A binder for this type II toxin-antitoxin system RelE/ParE family toxin, from Rhodobacterales, faced a mixed chemical problem. The site was a largely helical surface beside some strands, with charged side chains interspersed among aromatic and small nonpolar ones. Covering it meant burying nonpolar surface without leaving polar groups short of partners.

Target sequence: MPHLRLTRAARTDLREIYAYTYVEWGEQQADSYLDGLEQAMDRVAKGSATIRPLQSKHPNMLKLKQGRHLIVLRETGDDQILVVRVLHERMDIDAHLGGQ

Starting nanobody: EVQLVESGGGLVEAGGSLRLSCVASGLPIDFFVMAWFRQVPGQEREFVSHISTGDDSTYYADSVKGRFTISRDNAKNAMYLQMNELKPDDTAVYYCAARPAYQGRPSGDEPPAFWGQGTQVTVSS

Predicted structure:
Amino acid sequence: MPHLRLTRAARTDLREIYAYTYVEWGEQQADSYLDGLEQAMDRVAKGSATIRPLQSKHPNMLKLKQGRHLIVLRETGDDQILVVRVLHERMDIDAHLGGQ
Amino acid sequence: EVQLVESGGGLVEAGGSLRLSCVASGLPIDFFVMAWFRQVPGQEREFVSHISTGDDSTYYADSVKGRFTISRDNAKNAMYLQMNELKPDDTAVYYCAARPAYQGRPSGDEPPAFWGQGTQVTVSS
């Protein structure tokens, strides 16, 4: 079964999403929304999520939409999955993933 | 409930130093952009410094750059402002503040969502 890890950038993304949601809609909504993102990542780790290729300038990236965010992933071999970023769906994905 | 509590203010002679502390409860400070503002009676609150989420990048108002240093201790859920080379013009009530970082939006212009009650700093000439 895939092991899932998050980059420092992805962990920061989740913290920023929580704080923004907390301020806009309160603690209960922030807790619920973050739980949804974590459950989506858990489904990826268990192999039960539908992940798709990310259409971008960055090869070998995958995506999963949860709520208003894209969970951006990369397979690192041997059933390892790395969550690279968690980005709002309206963001310029290529800009936030950096260039090659 | 979110509370931000400042301490460390007081009376100091020009050229002196003070260290302000802001201890937070009800929020983990590493999830927010933490900031210091100051206010002279009859004037609007003035930005002093902030420390960003993630990489702890720091920003300072021109009037304090090189003299003040902001820092954060996540284990203590606390933020600090080291103020050196103090001038009479630094006299103000200093406030700890917190705001979210907004993905995909310009940073730095959003007003803080949470504020402390302030600590007085008085610099005598």

All structures and binding effects here were computed, and only experiments could confirm them. Numbering ran sequentially along each chain, without an antibody scheme. Each mutant was made from, and compared with, the best design so far, called the template.

## Mutant 1: D30E and F31Q

With D30E and F31Q together in CDR1, the nanobody was predicted to bind worse. One replacement lengthened an acid, and the other exchanged an aromatic ring for an amide. Neither the starting design nor this mutant had a reliable pose, so contacts could not explain the loss.

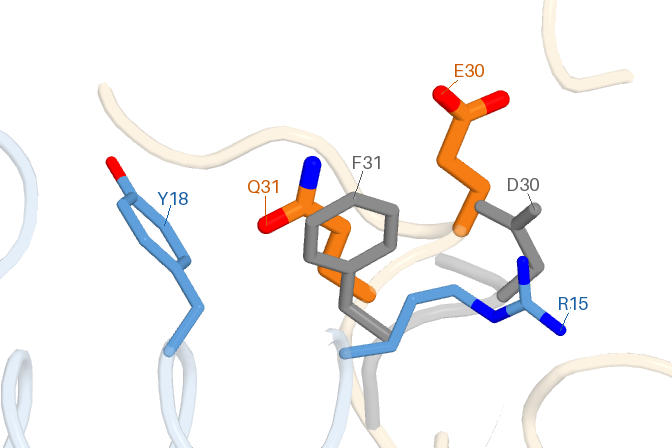
Binder replacements D30E and F31Q near target R15 and Y18, with old side chains in gray, new ones in orange and target residues in blue. Throughout, dashed lines are the polar contacts of just the one model drawn; the text goes by what most predictions agree on, which may be fewer bonds.

## Mutant 2: Y102W

Y102W in CDR3 decreased predicted affinity. Tryptophan offered a larger ring system and no hydroxyl, but the docking remained too uncertain to say which mattered. The starting design stayed the template.

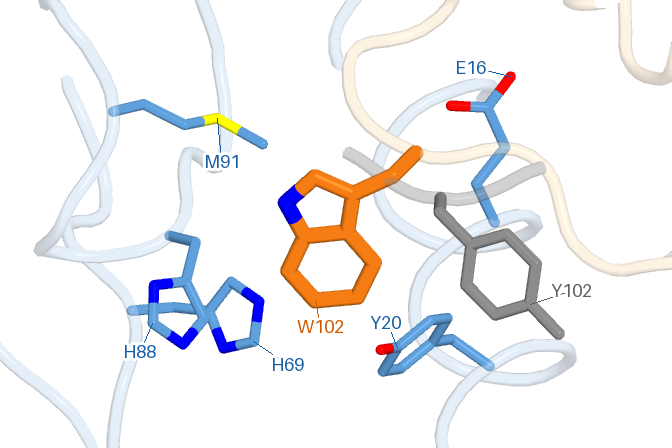
Y102W with target E16, Y20, H69, H88 and M91.

## Mutant 3: L27I

The CDR1 replacement L27I increased predicted affinity. A credible pose emerged, with I27 resting against target Y22, a reasonable partner for an aliphatic side chain. With no dependable earlier pose, the advantage over leucine was unclear. This mutant became the template.

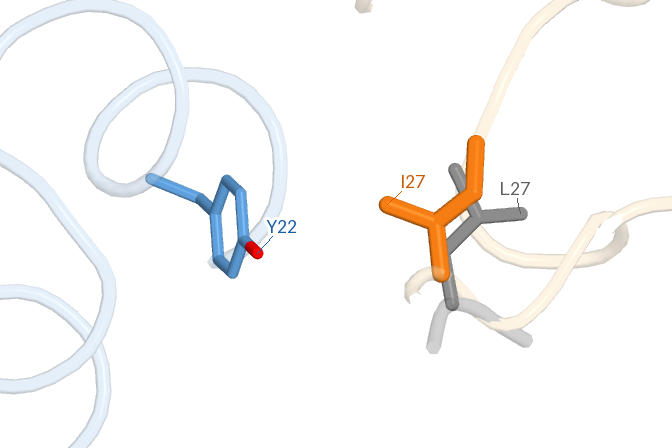
L27I beside target Y22.

## Mutant 4: G54L and D55T

Combining G54L and D55T in CDR2 gave a mutant predicted to bind much worse. In the template, the G54 backbone hydrogen-bonded to target R8, which D55 only grazed. The mutant had no convincing pose. Losing glycine's flexibility or the negative charge near an arginine could have been responsible, but the effects were not separated.

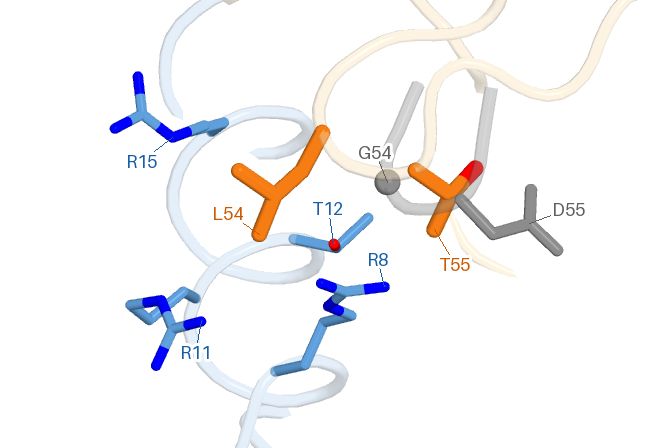
G54L and D55T with target R8, R11, T12 and R15.

## Mutant 5: F32P

Predicted affinity fell sharply with F32P in CDR1. The phenylalanine had lain against target A19, whose small methyl group left room for a ring to approach the helix. Proline removed that ring and constrained the backbone, and either change might explain why the mutant no longer docked reliably.

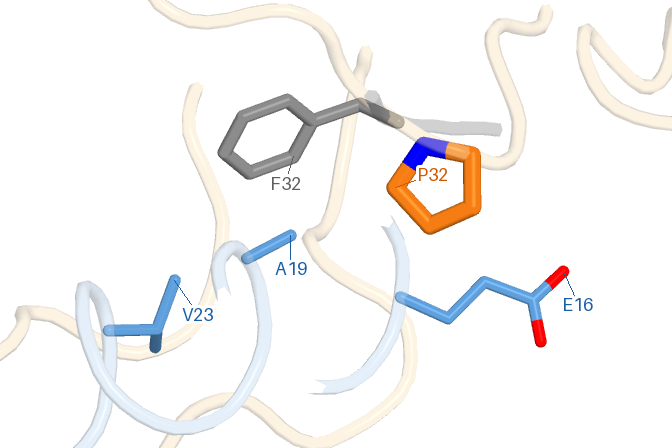
F32P, with the mutant laid onto the earlier pose, near target E16, A19 and V23.

## Mutant 6: A101N

The mutant carrying A101N in CDR3 was predicted to bind better. Alanine had simply touched target E16, whereas asparagine kept that contact and added a hydrogen bond, its amide being a natural donor to a carboxylate. Binder Y102 also gained packing with target I17 and a hydrogen bond to target H69, while binder R105 hydrogen-bonded to target Y20. A101N joined the template.

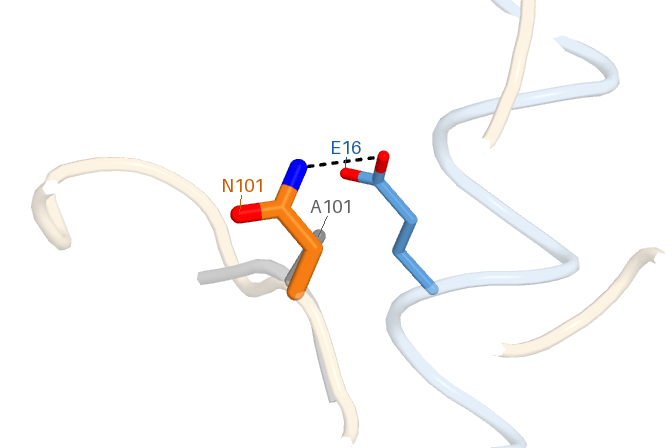
A101N beside target E16.

## Mutant 7: P100Y

P100Y in CDR3 caused a large decrease in predicted affinity. Proline had nestled against target A19, Y20 and V23, a nonpolar patch along the helix. With tyrosine there was no trustworthy pose, suggesting that the space could not take so large a side chain.

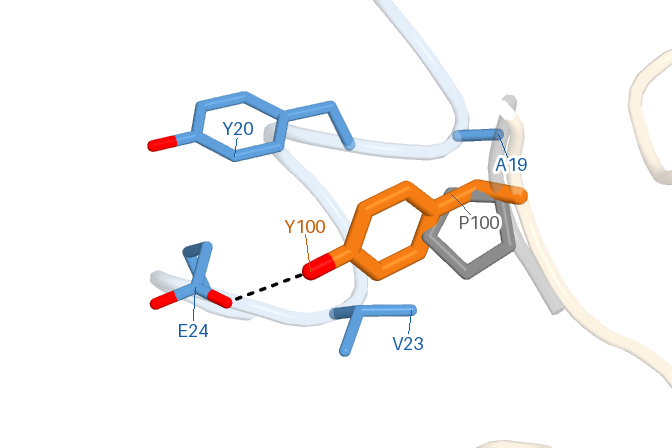
P100Y with target A19, Y20, V23 and E24.

## Mutant 8: F31L

With F31L in CDR1, the nanobody was predicted to bind far worse. F31 had packed against target R15 and Y18, and the leucine mutant lacked a settled pose. Hydrophobicity alone was apparently insufficient, perhaps because a flat ring lay better against arginine and tyrosine than a branched chain could.

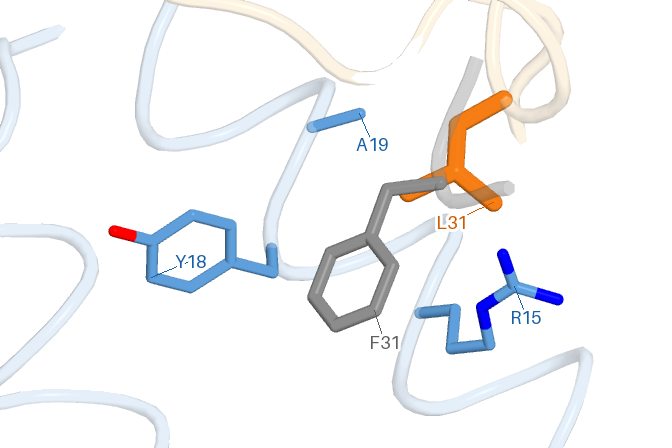
F31L with target R15, Y18 and A19.

## Mutant 9: R105Y

R105Y in CDR3 left predicted affinity about the same. Arginine had packed against and hydrogen-bonded to target Y20, while tyrosine leaned on target H88 instead. Binder Y102 also lost its contacts with target I17 and H69. Those interactions seemed to be replaceable, and the template kept R105.

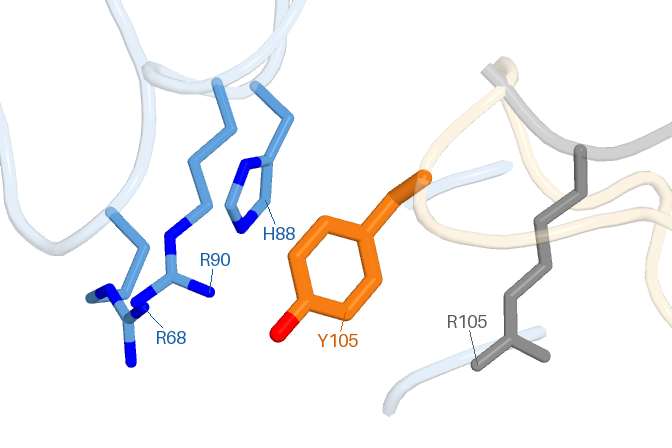
R105Y, with the old binder laid onto the new pose, near target R68, H88 and R90.

## Mutant 10: N101T

Predicted affinity dropped steeply with N101T. Threonine still touched target E16 but made no hydrogen bond to it, possibly because its hydroxyl lacked the reach of the amide. Binder R105 also let go of target Y20, although binder Y102 picked up target H88. Together with the alanine comparison, this pointed to the value of a well-placed donor at 101.

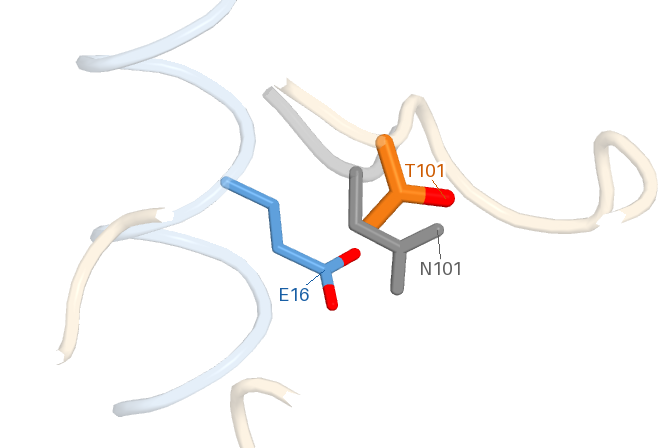
N101T beside target E16.

## Mutant 11: I27L

The reversion I27L was predicted to bind about as well as the template. Leucine kept the contact with target Y22 and added target Y18, while binder Y102 lost target I17 and binder R105 lost target Y20. Isoleucine's earlier advantage thus appeared to depend on the background, which now included N101. I27 was retained.

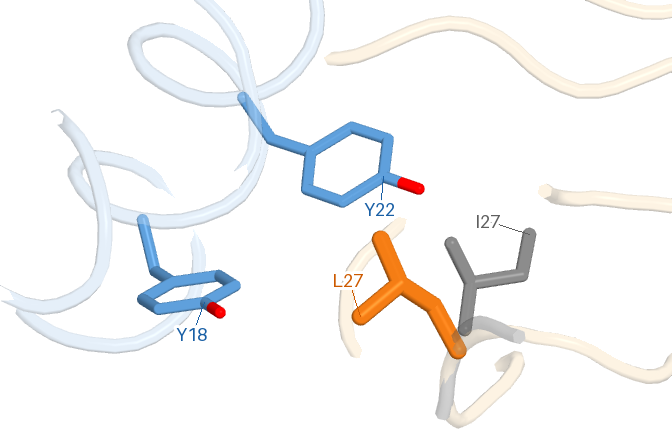
I27L with target Y18 and Y22.

## Mutant 12: Y102G

Y102G was predicted to bind much worse. Tyrosine had packed against target I17 and Y20 and hydrogen-bonded to target H69, whereas glycine only brushed Y20. Removing the side chain probably cost useful packing and may also have loosened CDR3.

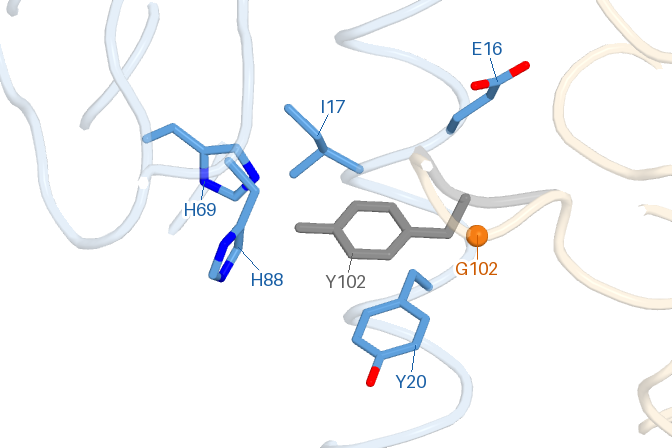
Y102G with target E16, I17, Y20, H69 and H88.

## Mutant 13: F31Y and P106S

Together, F31Y in CDR1 and P106S in CDR3 increased predicted affinity. Y31 preserved the aromatic packing against target R15 and Y18, and neither proline nor serine at 106 touched the target consistently. Binder Y102 lost its contacts with target I17 and H69. The contacts did not explain the gain, and neither replacement could be credited alone. Both entered the template.

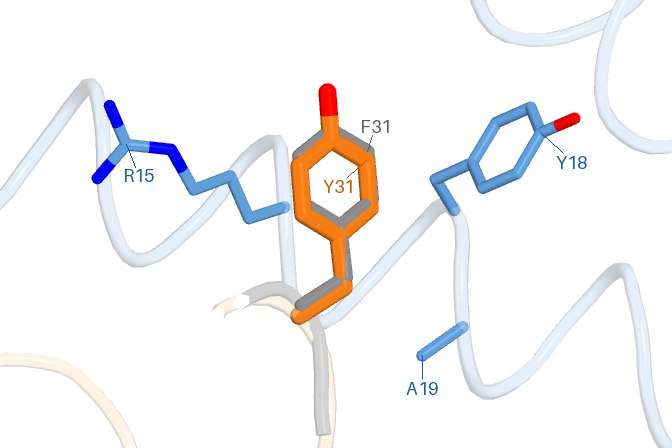
F31Y with target R15, Y18 and A19.

## Mutant 14: Y102E

Predicted affinity was essentially unchanged by Y102E. In this template the tyrosine packed only against target Y20, and glutamate did likewise, presumably through its methylene groups. An aromatic ring therefore seemed unnecessary here. The template stayed as it was.

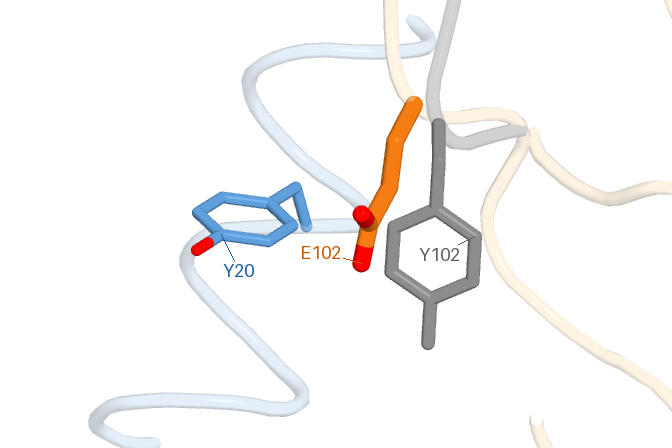
Y102E beside target Y20.

## Mutant 15: P100T

P100T made no appreciable difference to predicted affinity. Threonine covered target A19, Y20 and V23 just as proline had. Binder F32 additionally reached target V23, and binder Q103 hydrogen-bonded to the backbone of target V86. Given the tyrosine result, compact size probably mattered more than proline's rigidity. P100 remained in the template.

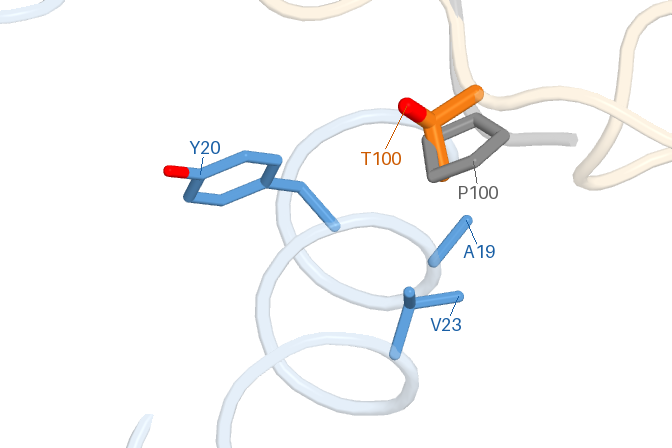
P100T with target A19, Y20 and V23.

## Mutant 16: Y102V

With Y102V, the nanobody was predicted to bind better. Valine maintained the packing against target Y20, and the neighboring binder residue Q103 gained hydrogen bonds to the backbone of target V86 and H88. A compact, branched side chain may have let the loop settle against that strand while keeping the packing that glycine could not provide. Y102V was carried forward.

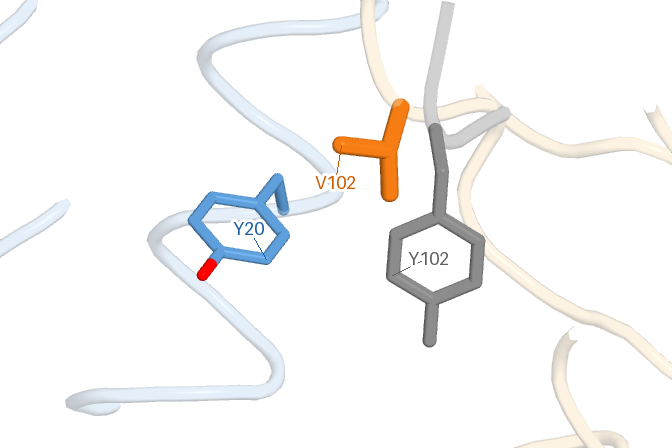
Y102V beside target Y20.

## Mutant 17: F32H

F32H greatly decreased predicted affinity. Phenylalanine had covered target A19, but with histidine no reliable pose was found. Its smaller, more polar ring was presumably a poor match for a methyl group. Along with the proline result, this suggested a need for a large nonpolar side chain.

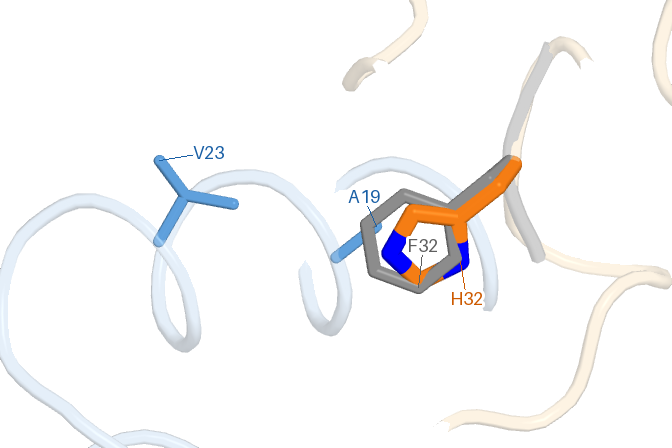
F32H, with the mutant laid onto the earlier pose, near target A19 and V23.

## Mutant 18: Y31R

The Y31R mutant was predicted to bind far worse. Arginine still packed against target R15 and Y18. The backbone of binder G26 even gained a hydrogen bond to target Y22, and binder P28 reached target Y18. The contacts alone did not account for the loss, but losing the ring and placing a positive charge beside target R15 were plausible causes.

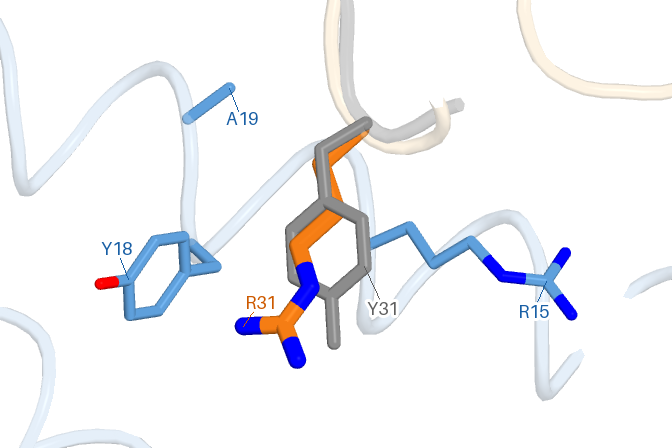
Y31R with target R15, Y18 and A19.

## Mutant 19: D30Y and F114I

Pairing D30Y in CDR1 with F114I in CDR3 lowered predicted affinity substantially. D30 had formed a salt bridge with target R15, and F114 had packed against target Y22 and V23. The mutant gave up both the charge and that ring and had no dependable pose, so the loss could not be assigned to either replacement.

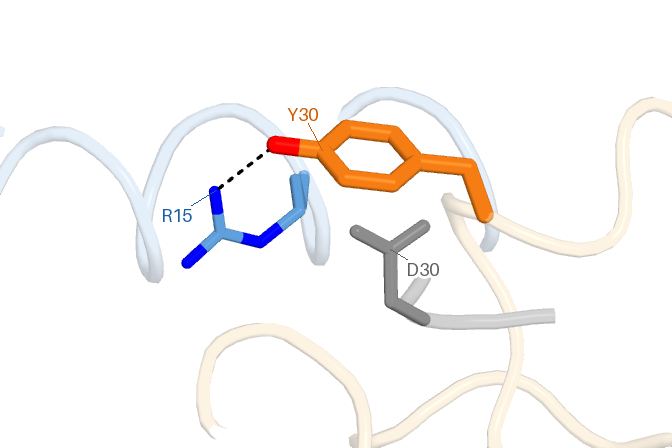
D30Y beside target R15.

## The resulting design

The best design was mutant 16, carrying L27I, F31Y, A101N, Y102V and P106S. It was predicted to bind far better than the starting nanobody, with moderate confidence in the modelled interface.

Final sequence: EVQLVESGGGLVEAGGSLRLSCVASGIPIDYFVMAWFRQVPGQEREFVSHISTGDDSTYYADSVKGRFTISRDNAKNAMYLQMNELKPDDTAVYYCAARPNVQGRSSGDEPPAFWGQGTQVTVSS

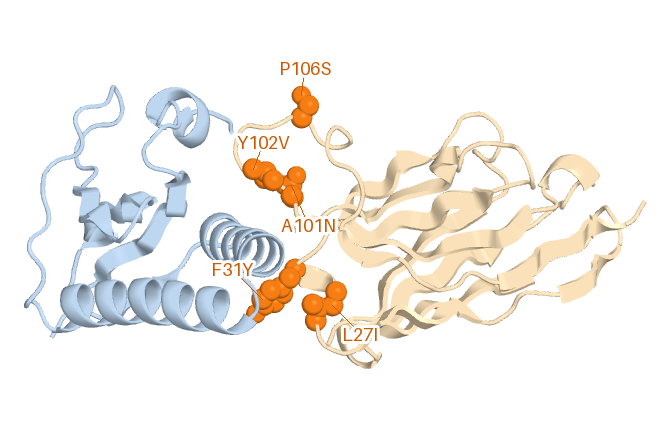
The whole final complex, with the target in pale blue, the binder in pale orange and side chains differing from the start as orange spheres.

## What the predictions favored

The predictions favored close nonpolar coverage of the target helix. Binder F32 covered target A19, and a compact residue at 100, proline or threonine, fitted against target A19, Y20 and V23. Position 102 did best with valine against target Y20. Binder V2, I27 and F114 gathered around target Y22, with A113 and F114 on target V23. Position 31 favored phenylalanine or tyrosine against target R15 and Y18.

Polar partners bordered this patch. Binder D30 paired with target R15, though it was never tested alone, and binder N101 and T53 hydrogen-bonded to target E16. Binder Q103 hydrogen-bonded to target D13 and the backbone of target V86 and H88, while packing against target L87 and M91.

The predictions argued against leucine or arginine at 31, proline or histidine at 32, tyrosine at 100, threonine at 101, and glycine or, less certainly, tryptophan at 102. The paired replacements at 30 and 31, 54 and 55, and 30 and 114 were also unfavorable. Overall, the modelled site preferred rings at 31 and 32, compact side chains at 100 and 102, and an amide positioned to meet target E16.